Engineer: This site on glucosyl-3-phosphoglycerate phosphatase from Pandoraea mixes tryptophans and leucines with charged side chains, so a nanobody has to cover greasy surface without stranding polar groups.

The target sequence is MDLILLRHPPPDVAPGVCYGQTDLPVDAAKFDVTVAAMRQKLVTLLDGRRPLAIHSSPLQRARDAAQSIAASLGMPVTEDARLSEMHFGEWEMQAWNTIDRDQLDAWANDVTGFSPPGGESAHDVASRMAAWAKAVLATTKDSARDVHVAVTHAGPMRLHAAAALGMPPTACLSWALDFGAVCALRVSNDGQACLLRWNG

The starting nanobody is EVQLVESGGGLVQPGRSLTLSCAASGFTEYIAFMGWYRQAPGKQRELVAAIISGRTYYADSVKGRFTISRDNAKNSIYLQMNSLRPEDTALYYCAARFVPSYSEDYWGQGTQVTVSS

This is the structural model for those sequences.
């Protein structure tokens, strides 16, 4: 089974603000330009295959892009909360430079396991992405041809790919991932993955 | 916000050396990754060298020739490029990732390195 992941267009938010699961819109002009490029890259990577499903984070920056892409393919969108960006809890909508330094230090000392107050850890994100991917794999009938598409966020994409490739979570910090980028994993029936495309 | 400014690029002959620098400004605490990428014409952007949580990484194509270093007092990283080859010709980008977000990327505008025989 091939799993194609797309990063949403750039949200309308000031630089340096922690936003996580805060449901930010995308500027219409940036949305149109980015989603047009996403559609073209996706069609090329599909190589004539029709996805079994198009999945989306429920956050509007991802969902709206997924709806536009799905409409161009004559398909519905299946929303799944497991595809949401990392939840930063009480840190959300604060500038990073105003967040409590003791909490940021605690995070730096445990980058996988620390959770912001009311938020999630990197481990939590990787776990819910793995659960989603396992559920998707269970619906696959032709592992050689079946494709699923998901519009999601950079954190989930990085963390899931690292976990799926058997790498530590911090390995993904070296991987560039642009807004509107396309990534592809080939997932075997036992859940092992091969990286086909990163940051296309 | 983090801002990254590269300098030190230019035209050099094969076998010569260059030092690239990248100055980081703004909120630079808790950046666990800083590194250099390059993009040659018609090629994908590739990671050249990085400092990740105190460890260094080098692409195989540059091992033994390039050295990355960091000056925490100046919030800067450097790429010492020795024994330059025409294949090293590229636009070189400084990048930083803010560990707490896993999604926040910061890039410089790039500095051109041209190695011409």
């Amino acid at each position: 089974m091939d799993l194609i992941l797309l990063r949403h267009p750039p949200p309308d938010v000031a630089p340096g603000v922690c936003y996580g699961q805060t449901d930010l819109p995308v500027d219409a002009a940036k949305f149109d330009v980015t989603v047009a490029a996403m559609r073209q890259k996706l069609v090329t990577l599909l190589d004539g295959r029709r996805p079994l499903a198009i999945h989306s984070s429920p956050l509007q920056r991802a969902r709206d892009a997924a709806q536009s892409i799905a409409a161009s393919l004559g398909m519905p969108v299946t929303e799944d909360a497991r595809l949401s960006e990392m939840h930063f809890g009480e840190w959300e909508m604060q500038a990073w430079n105003t967040i409590d330094r003791d909490q940021l230090d605690a995070w730096a000392n445990d980058v996988t396991g620390f959770s912001p107050p009311g938020g999630e850890s990197a481990h939590d994100v990787a776990s819910r992405m793995a659960a989603w991917a396992k559920a998707v794999l269970a619906t696959t009938k032709d592992s050689a041809r079946d494709v699923h598409v998901a519009v999601t966020h950079a954190g989930p994409m990085r963390l899931h790919a690292a976990a799926a490739l058997g790498m530590p979570p911090t390995a993904c910090l070296s991987w560039a991932l642009d807004f509107g980028a396309v990534c592809a994993l080939r997932v075997s029936n036992d859940g092992q993955a091969c990286l086909l495309r990163w940051n296309g | 916000e983090v801002q990254l400014v590269e300098s030190g690029g230019g035209l050099v002959q094969p076998g010569r050396s260059l030092t690239l620098s990248c100055a980081a400004s703004g909120f630079t605490e808790y950046i666990a990754f800083m590194g250099w990428y390059r993009q040659a014409p018609g090629k994908q952007r590739e990671l050249v060298a990085a400092i990740i949580s105190g460890r260094t990484y080098y692409a195989d194509s540059v091992k033994g020739r390039f050295t990355i270093s960091r000056d925490n007092a100046k919030n800067s990283i450097y790429l010492q490029m020795n024994s330059l080859r025409p294949e090293d010709t590229a636009l070189y980008y400084c990048a930083a990732r803010f560990v707490p977000s896993y999604s926040e990327d910061y890039w410089g505008q790039g500095t051109q390195v041209t190695v011409s025989s």

Analyst: Every structure here is modelled, and every binding outcome is computed from a modelled interface rather than measured. Numbering is sequential along each chain, with no antibody scheme, and the parent is the best design so far.

Engineer: What do F27T in CDR1 and F98I in CDR3 do together?

Analyst: Predicted affinity falls. In the parent, both rings touch target Trp96, and binder Phe27 also meets target Asn97, Arg101 and Leu104. Smaller side chains probably cover this patch poorly, but the variant has no reliable pose to inspect.

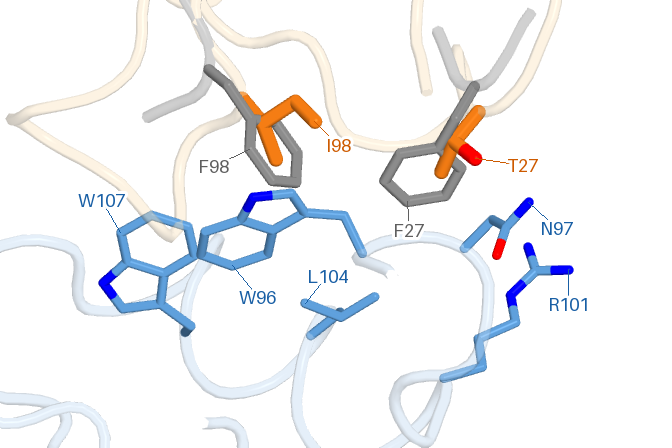
F27T and F98I near target Trp96, Arg101 and Leu104, with old side chains gray, new ones orange and target residues blue. The close-ups each come from a single predicted structure, whose polar contacts are dashed; the text counts only contacts that most of the models share.

Engineer: And F33I in CDR1?

Analyst: Computed binding is essentially unchanged, so the parent stays. Isoleucine keeps the ring's contact with target Leu173 but loses Ser174, while contacts elsewhere shift. An aliphatic side chain seems adequate here.

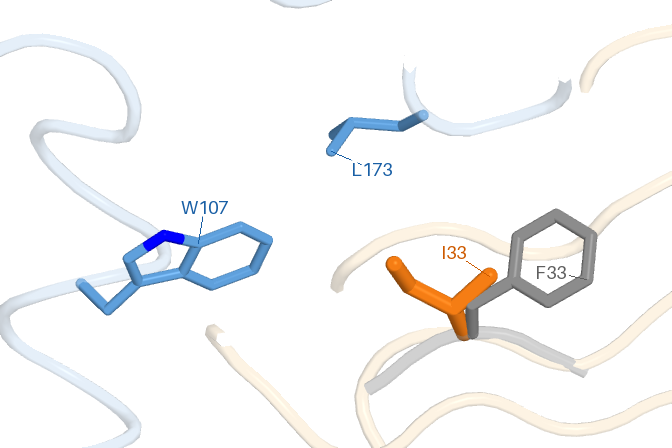
F33I beside target Trp107 and Leu173, with the old binder laid onto the new pose.

Engineer: What about F27Y with F33W?

Analyst: Predicted binding is weaker, with no convincing placement. The added hydroxyl may suit the target's Trp96 patch poorly, or the indole may crowd its Leu173; the pair cannot separate these possibilities.

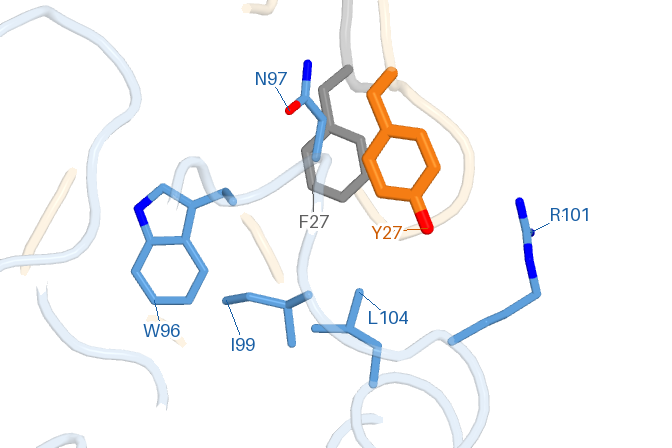
F27Y among target Trp96, Asn97, Arg101 and Leu104.

Engineer: How does F27Q with F33L fare?

Analyst: Computed binding goes down, and the pose is uncertain. Since binder position 33 tolerates isoleucine, suspicion falls on the polar glutamine replacing a ring against target Trp96, though neither edit is isolated.

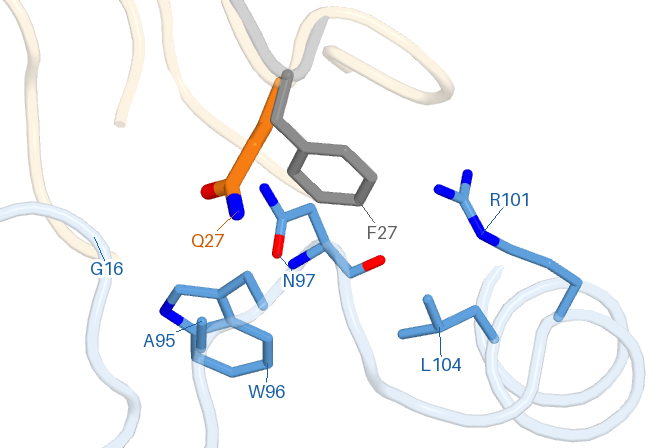
F27Q near target Trp96, Asn97 and Leu104, with the variant laid onto the parent's pose.

Engineer: Suppose F27N comes with Y102F in CDR3.

Analyst: Predicted affinity falls. Besides losing the CDR1 ring, the binder gives up the Tyr102 hydroxyl that bonds to the backbone of target Val111. Without a dependable pose, either could be responsible.

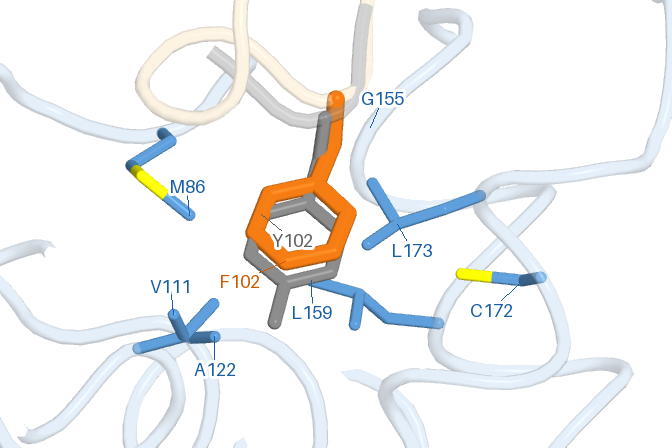
Y102F among target Val111, Ala122, Leu159 and Cys172.

Engineer: And F27N alone?

Analyst: Predicted binding is again weaker, and the pose unresolved. This edit is enough to do harm, plausibly because a small amide cannot replace a ring against target Trp96 and Leu104.

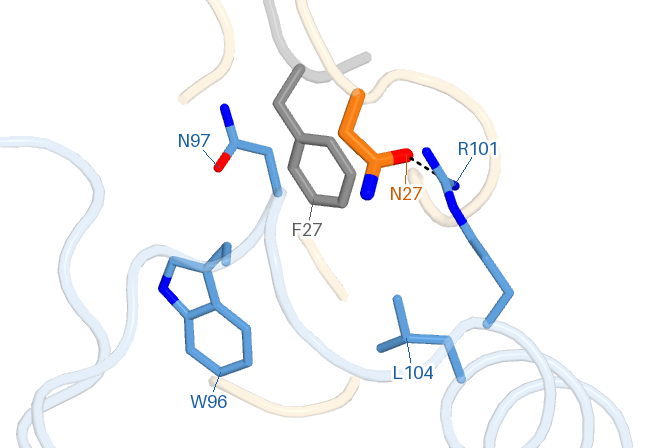
F27N beside target Trp96, Asn97, Arg101 and Leu104.

Engineer: What happens with F27A plus S101A in CDR3?

Analyst: Computed binding goes down. Both original side chains touch target Trp96, so trimming them may uncover its indole, but no trustworthy pose confirms that.

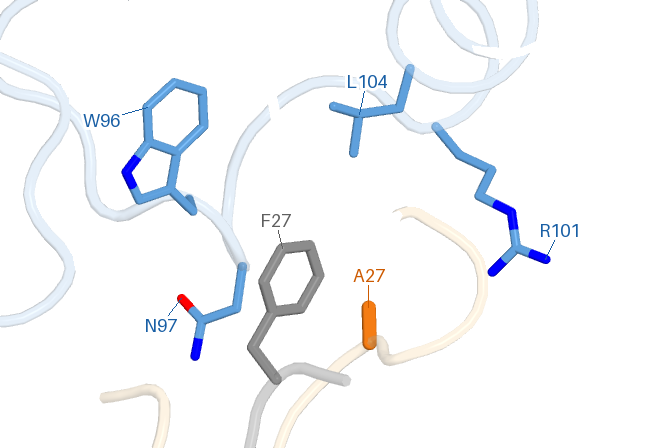
F27A beside target Trp96, Asn97, Arg101 and Leu104.

Engineer: What about R97Y, at the base of CDR3?

Analyst: Predicted affinity falls, with no settled pose. Binder Arg97 sits near the like charge of target Arg158, but it also rests against target Leu173 and hydrogen-bonds to its backbone. Those interactions apparently outweigh any repulsion that tyrosine removes.

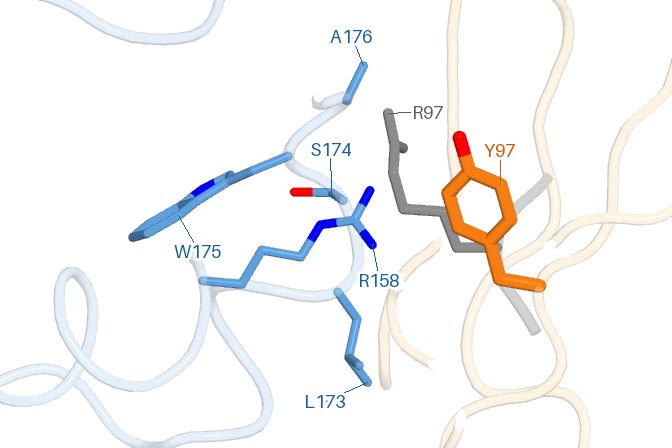
R97Y near target Arg158, Leu173 and Ser174.

Engineer: How does F27V compare?

Analyst: It gives weaker predicted binding and cannot be placed reliably. Valine is hydrophobic but short, which suggests that the target's Trp96 patch needs reach or a flat face as well.

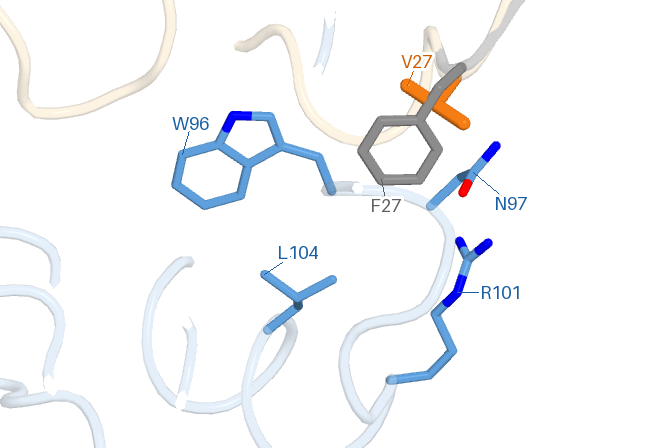
F27V near target Trp96 and Leu104, with the variant laid onto the parent's pose.

Engineer: What do P100F and Y102F do in CDR3?

Analyst: Predicted affinity rises sharply, and this variant becomes the parent. Binder Pro100 touches target Trp96 and Trp107; phenylalanine keeps both and adds Leu104 and Ala108, probably burying more helix surface. Binder Phe102 loses the hydroxyl bond to target Val111 but lies against that residue, stays among target Ala122, Leu159 and Cys172, and gains a backbone hydrogen bond with target Gly155. Binder Asp105 also gains a bond to the backbone of target Leu177. The credit belongs to the pair.

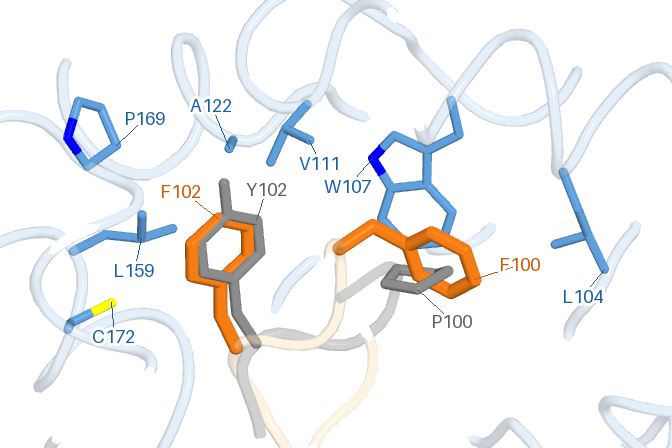
P100F and Y102F among target Leu104, Trp107, Val111 and Leu159.

Engineer: On that parent, what about V99P in CDR3?

Analyst: Computed binding goes down. Proline trades valine's contact with target Ala108 for Leu104 and Trp107, while binder Phe27 loses target Trp96, Asn97 and Arg101. A stiffer loop may shift CDR1 off its patch.

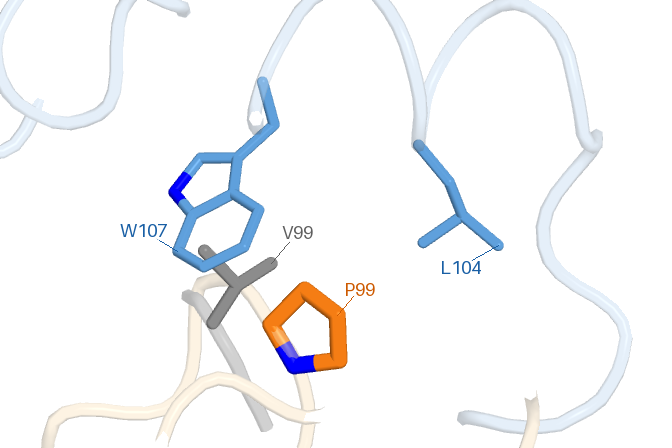
V99P beside target Leu104 and Trp107, with the old binder laid onto the new pose.

Engineer: And R97K?

Analyst: Predicted binding is much weaker. Lysine still touches target Leu173 and sits near Arg158, but loses the bond to the Leu173 backbone. Binder Asp105 also loses its bond to target Leu177. Together with the tyrosine result, this suggests that arginine's hydrogen-bonding reach matters beyond its charge.

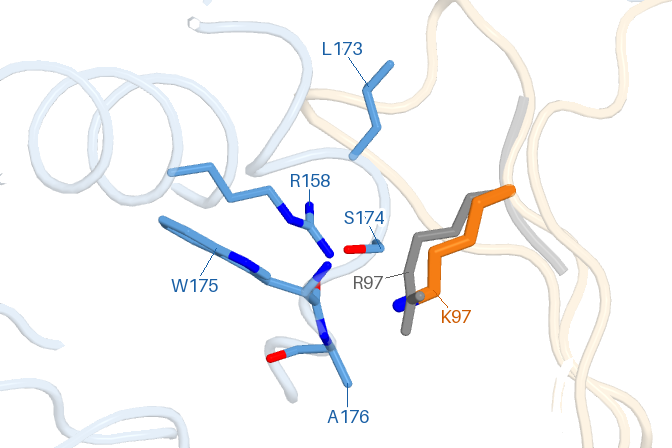
R97K near target Arg158, Leu173 and Ser174.

Engineer: What comes of I52E in CDR2 with F102Y?

Analyst: Predicted affinity falls. Binder position 52 only grazes target Leu173 and Ser174 either way. Tyrosine regains the bond to target Val111 but loses the backbone bond with Gly155. That exchange could be costly, as could a carboxylate near leucine; neither is isolated.

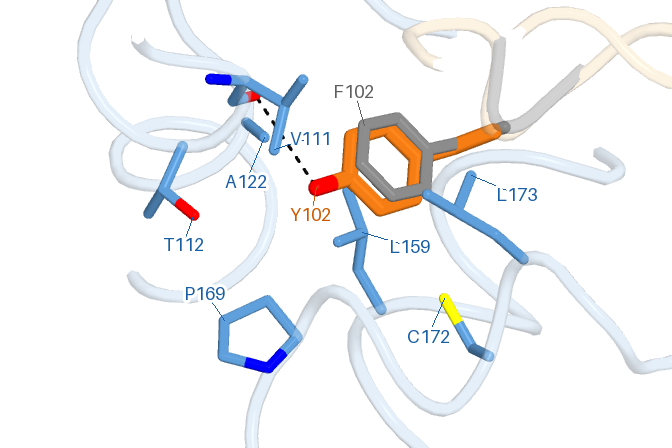
F102Y among target Val111, Ala122, Leu159 and Cys172.

Engineer: How about F100V?

Analyst: Computed binding goes down steeply. Valine keeps target Trp107 and Ala108 and adds Val111, but misses Trp96 and Leu104. Binder Phe27 also loses target Trp96 and Asn97. This single edit supports a large ring at position 100, perhaps for steadying its neighbours too.

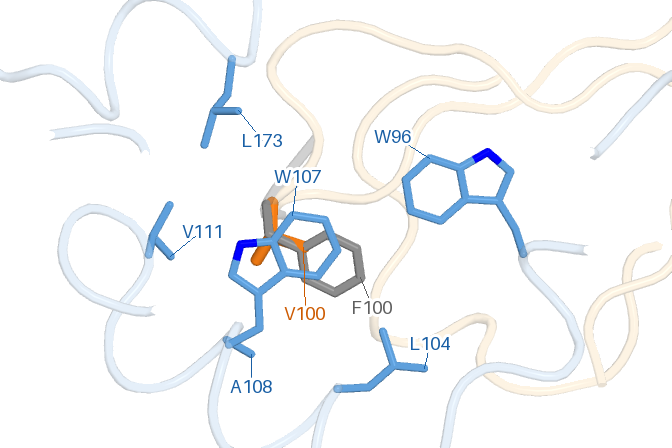
F100V among target Trp96, Leu104, Trp107 and Ala108.

Engineer: What does S103N do in CDR3?

Analyst: Predicted binding is stronger, making this the new parent. Asparagine gives up serine's hydrogen bond to target Glu85, keeps the backbone bond to target Arg7 and now meets target Phe88. The added packing may be worth more than a polar bond that competes with water.

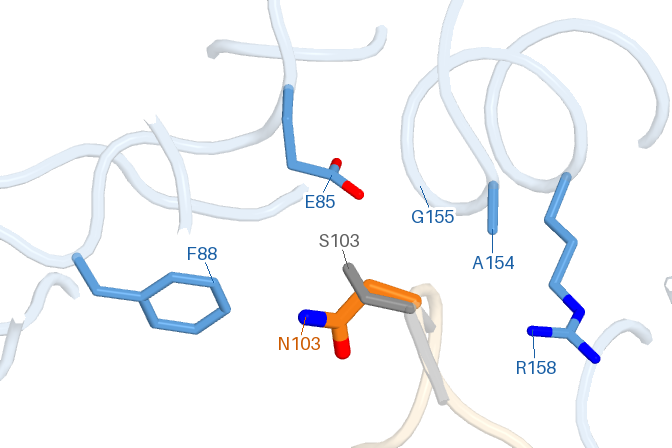
S103N near target Glu85, Phe88 and Arg158.

Engineer: And F102W with D105Y, both in CDR3?

Analyst: Predicted affinity falls a long way, and no credible pose emerges. Tryptophan may overfill the pocket by target Val111 and Pro169, while tyrosine cannot make binder Asp105's salt bridge to target Arg158. Either could explain the loss.

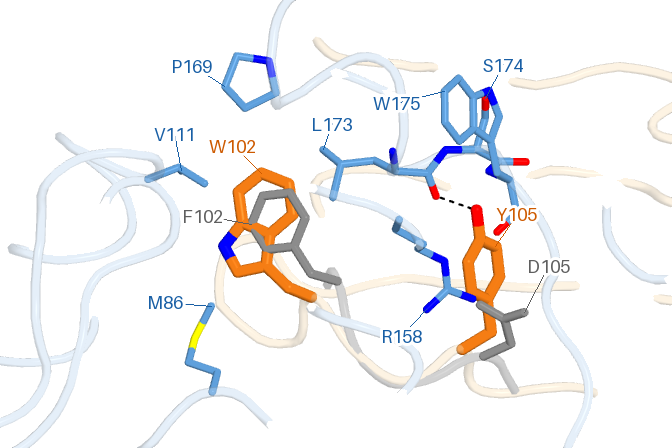
F102W and D105Y near target Val111, Arg158, Pro169 and Leu173.

Engineer: Which design is best overall?

Analyst: The one carrying P100F, Y102F and S103N. Its predicted binding is far stronger than the starting design's, with moderate confidence in the modelled interface.

Its sequence is EVQLVESGGGLVQPGRSLTLSCAASGFTEYIAFMGWYRQAPGKQRELVAAIISGRTYYADSVKGRFTISRDNAKNSIYLQMNSLRPEDTALYYCAARFVFSFNEDYWGQGTQVTVSS

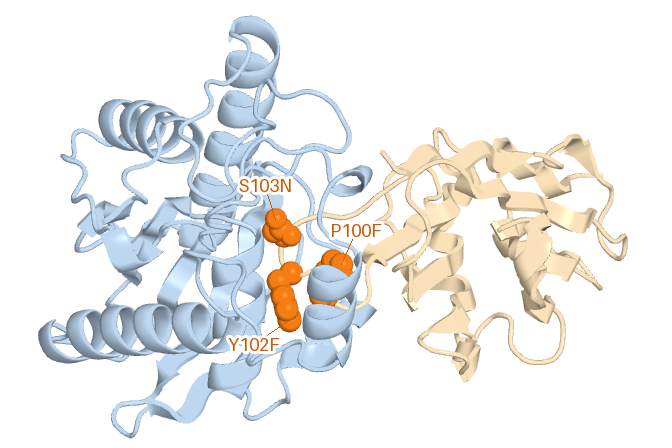
The final complex, with the target pale blue, the binder pale orange and the P100F, Y102F and S103N side chains as orange spheres.

Engineer: So what does this target want from a binder?

Analyst: The predictions favor three binder phenylalanines: Phe27 against target Trp96 and Leu104, Phe100 against target Trp107 and Ala108, and Phe102 in the pocket lined by target Val111, Ala122 and Leu159. The case for Phe102 is less certain, since it never changes alone. Binder position 33 accepts phenylalanine or isoleucine against target Leu173.

Among polar residues, they favor binder Arg97 bonding to the backbone of target Leu173, and binder Asn103 beside target Phe88. The best model also keeps salt bridges from binder Glu29, Arg45 and Asp105 to target Arg101, Asp178 and Arg158 respectively, though none is tested separately.

They argue against small or polar replacements at binder position 27, valine at 100, proline at 99, and lysine or tyrosine at 97. Extra bulk at 102 combined with loss of the acid at 105 is also disfavored.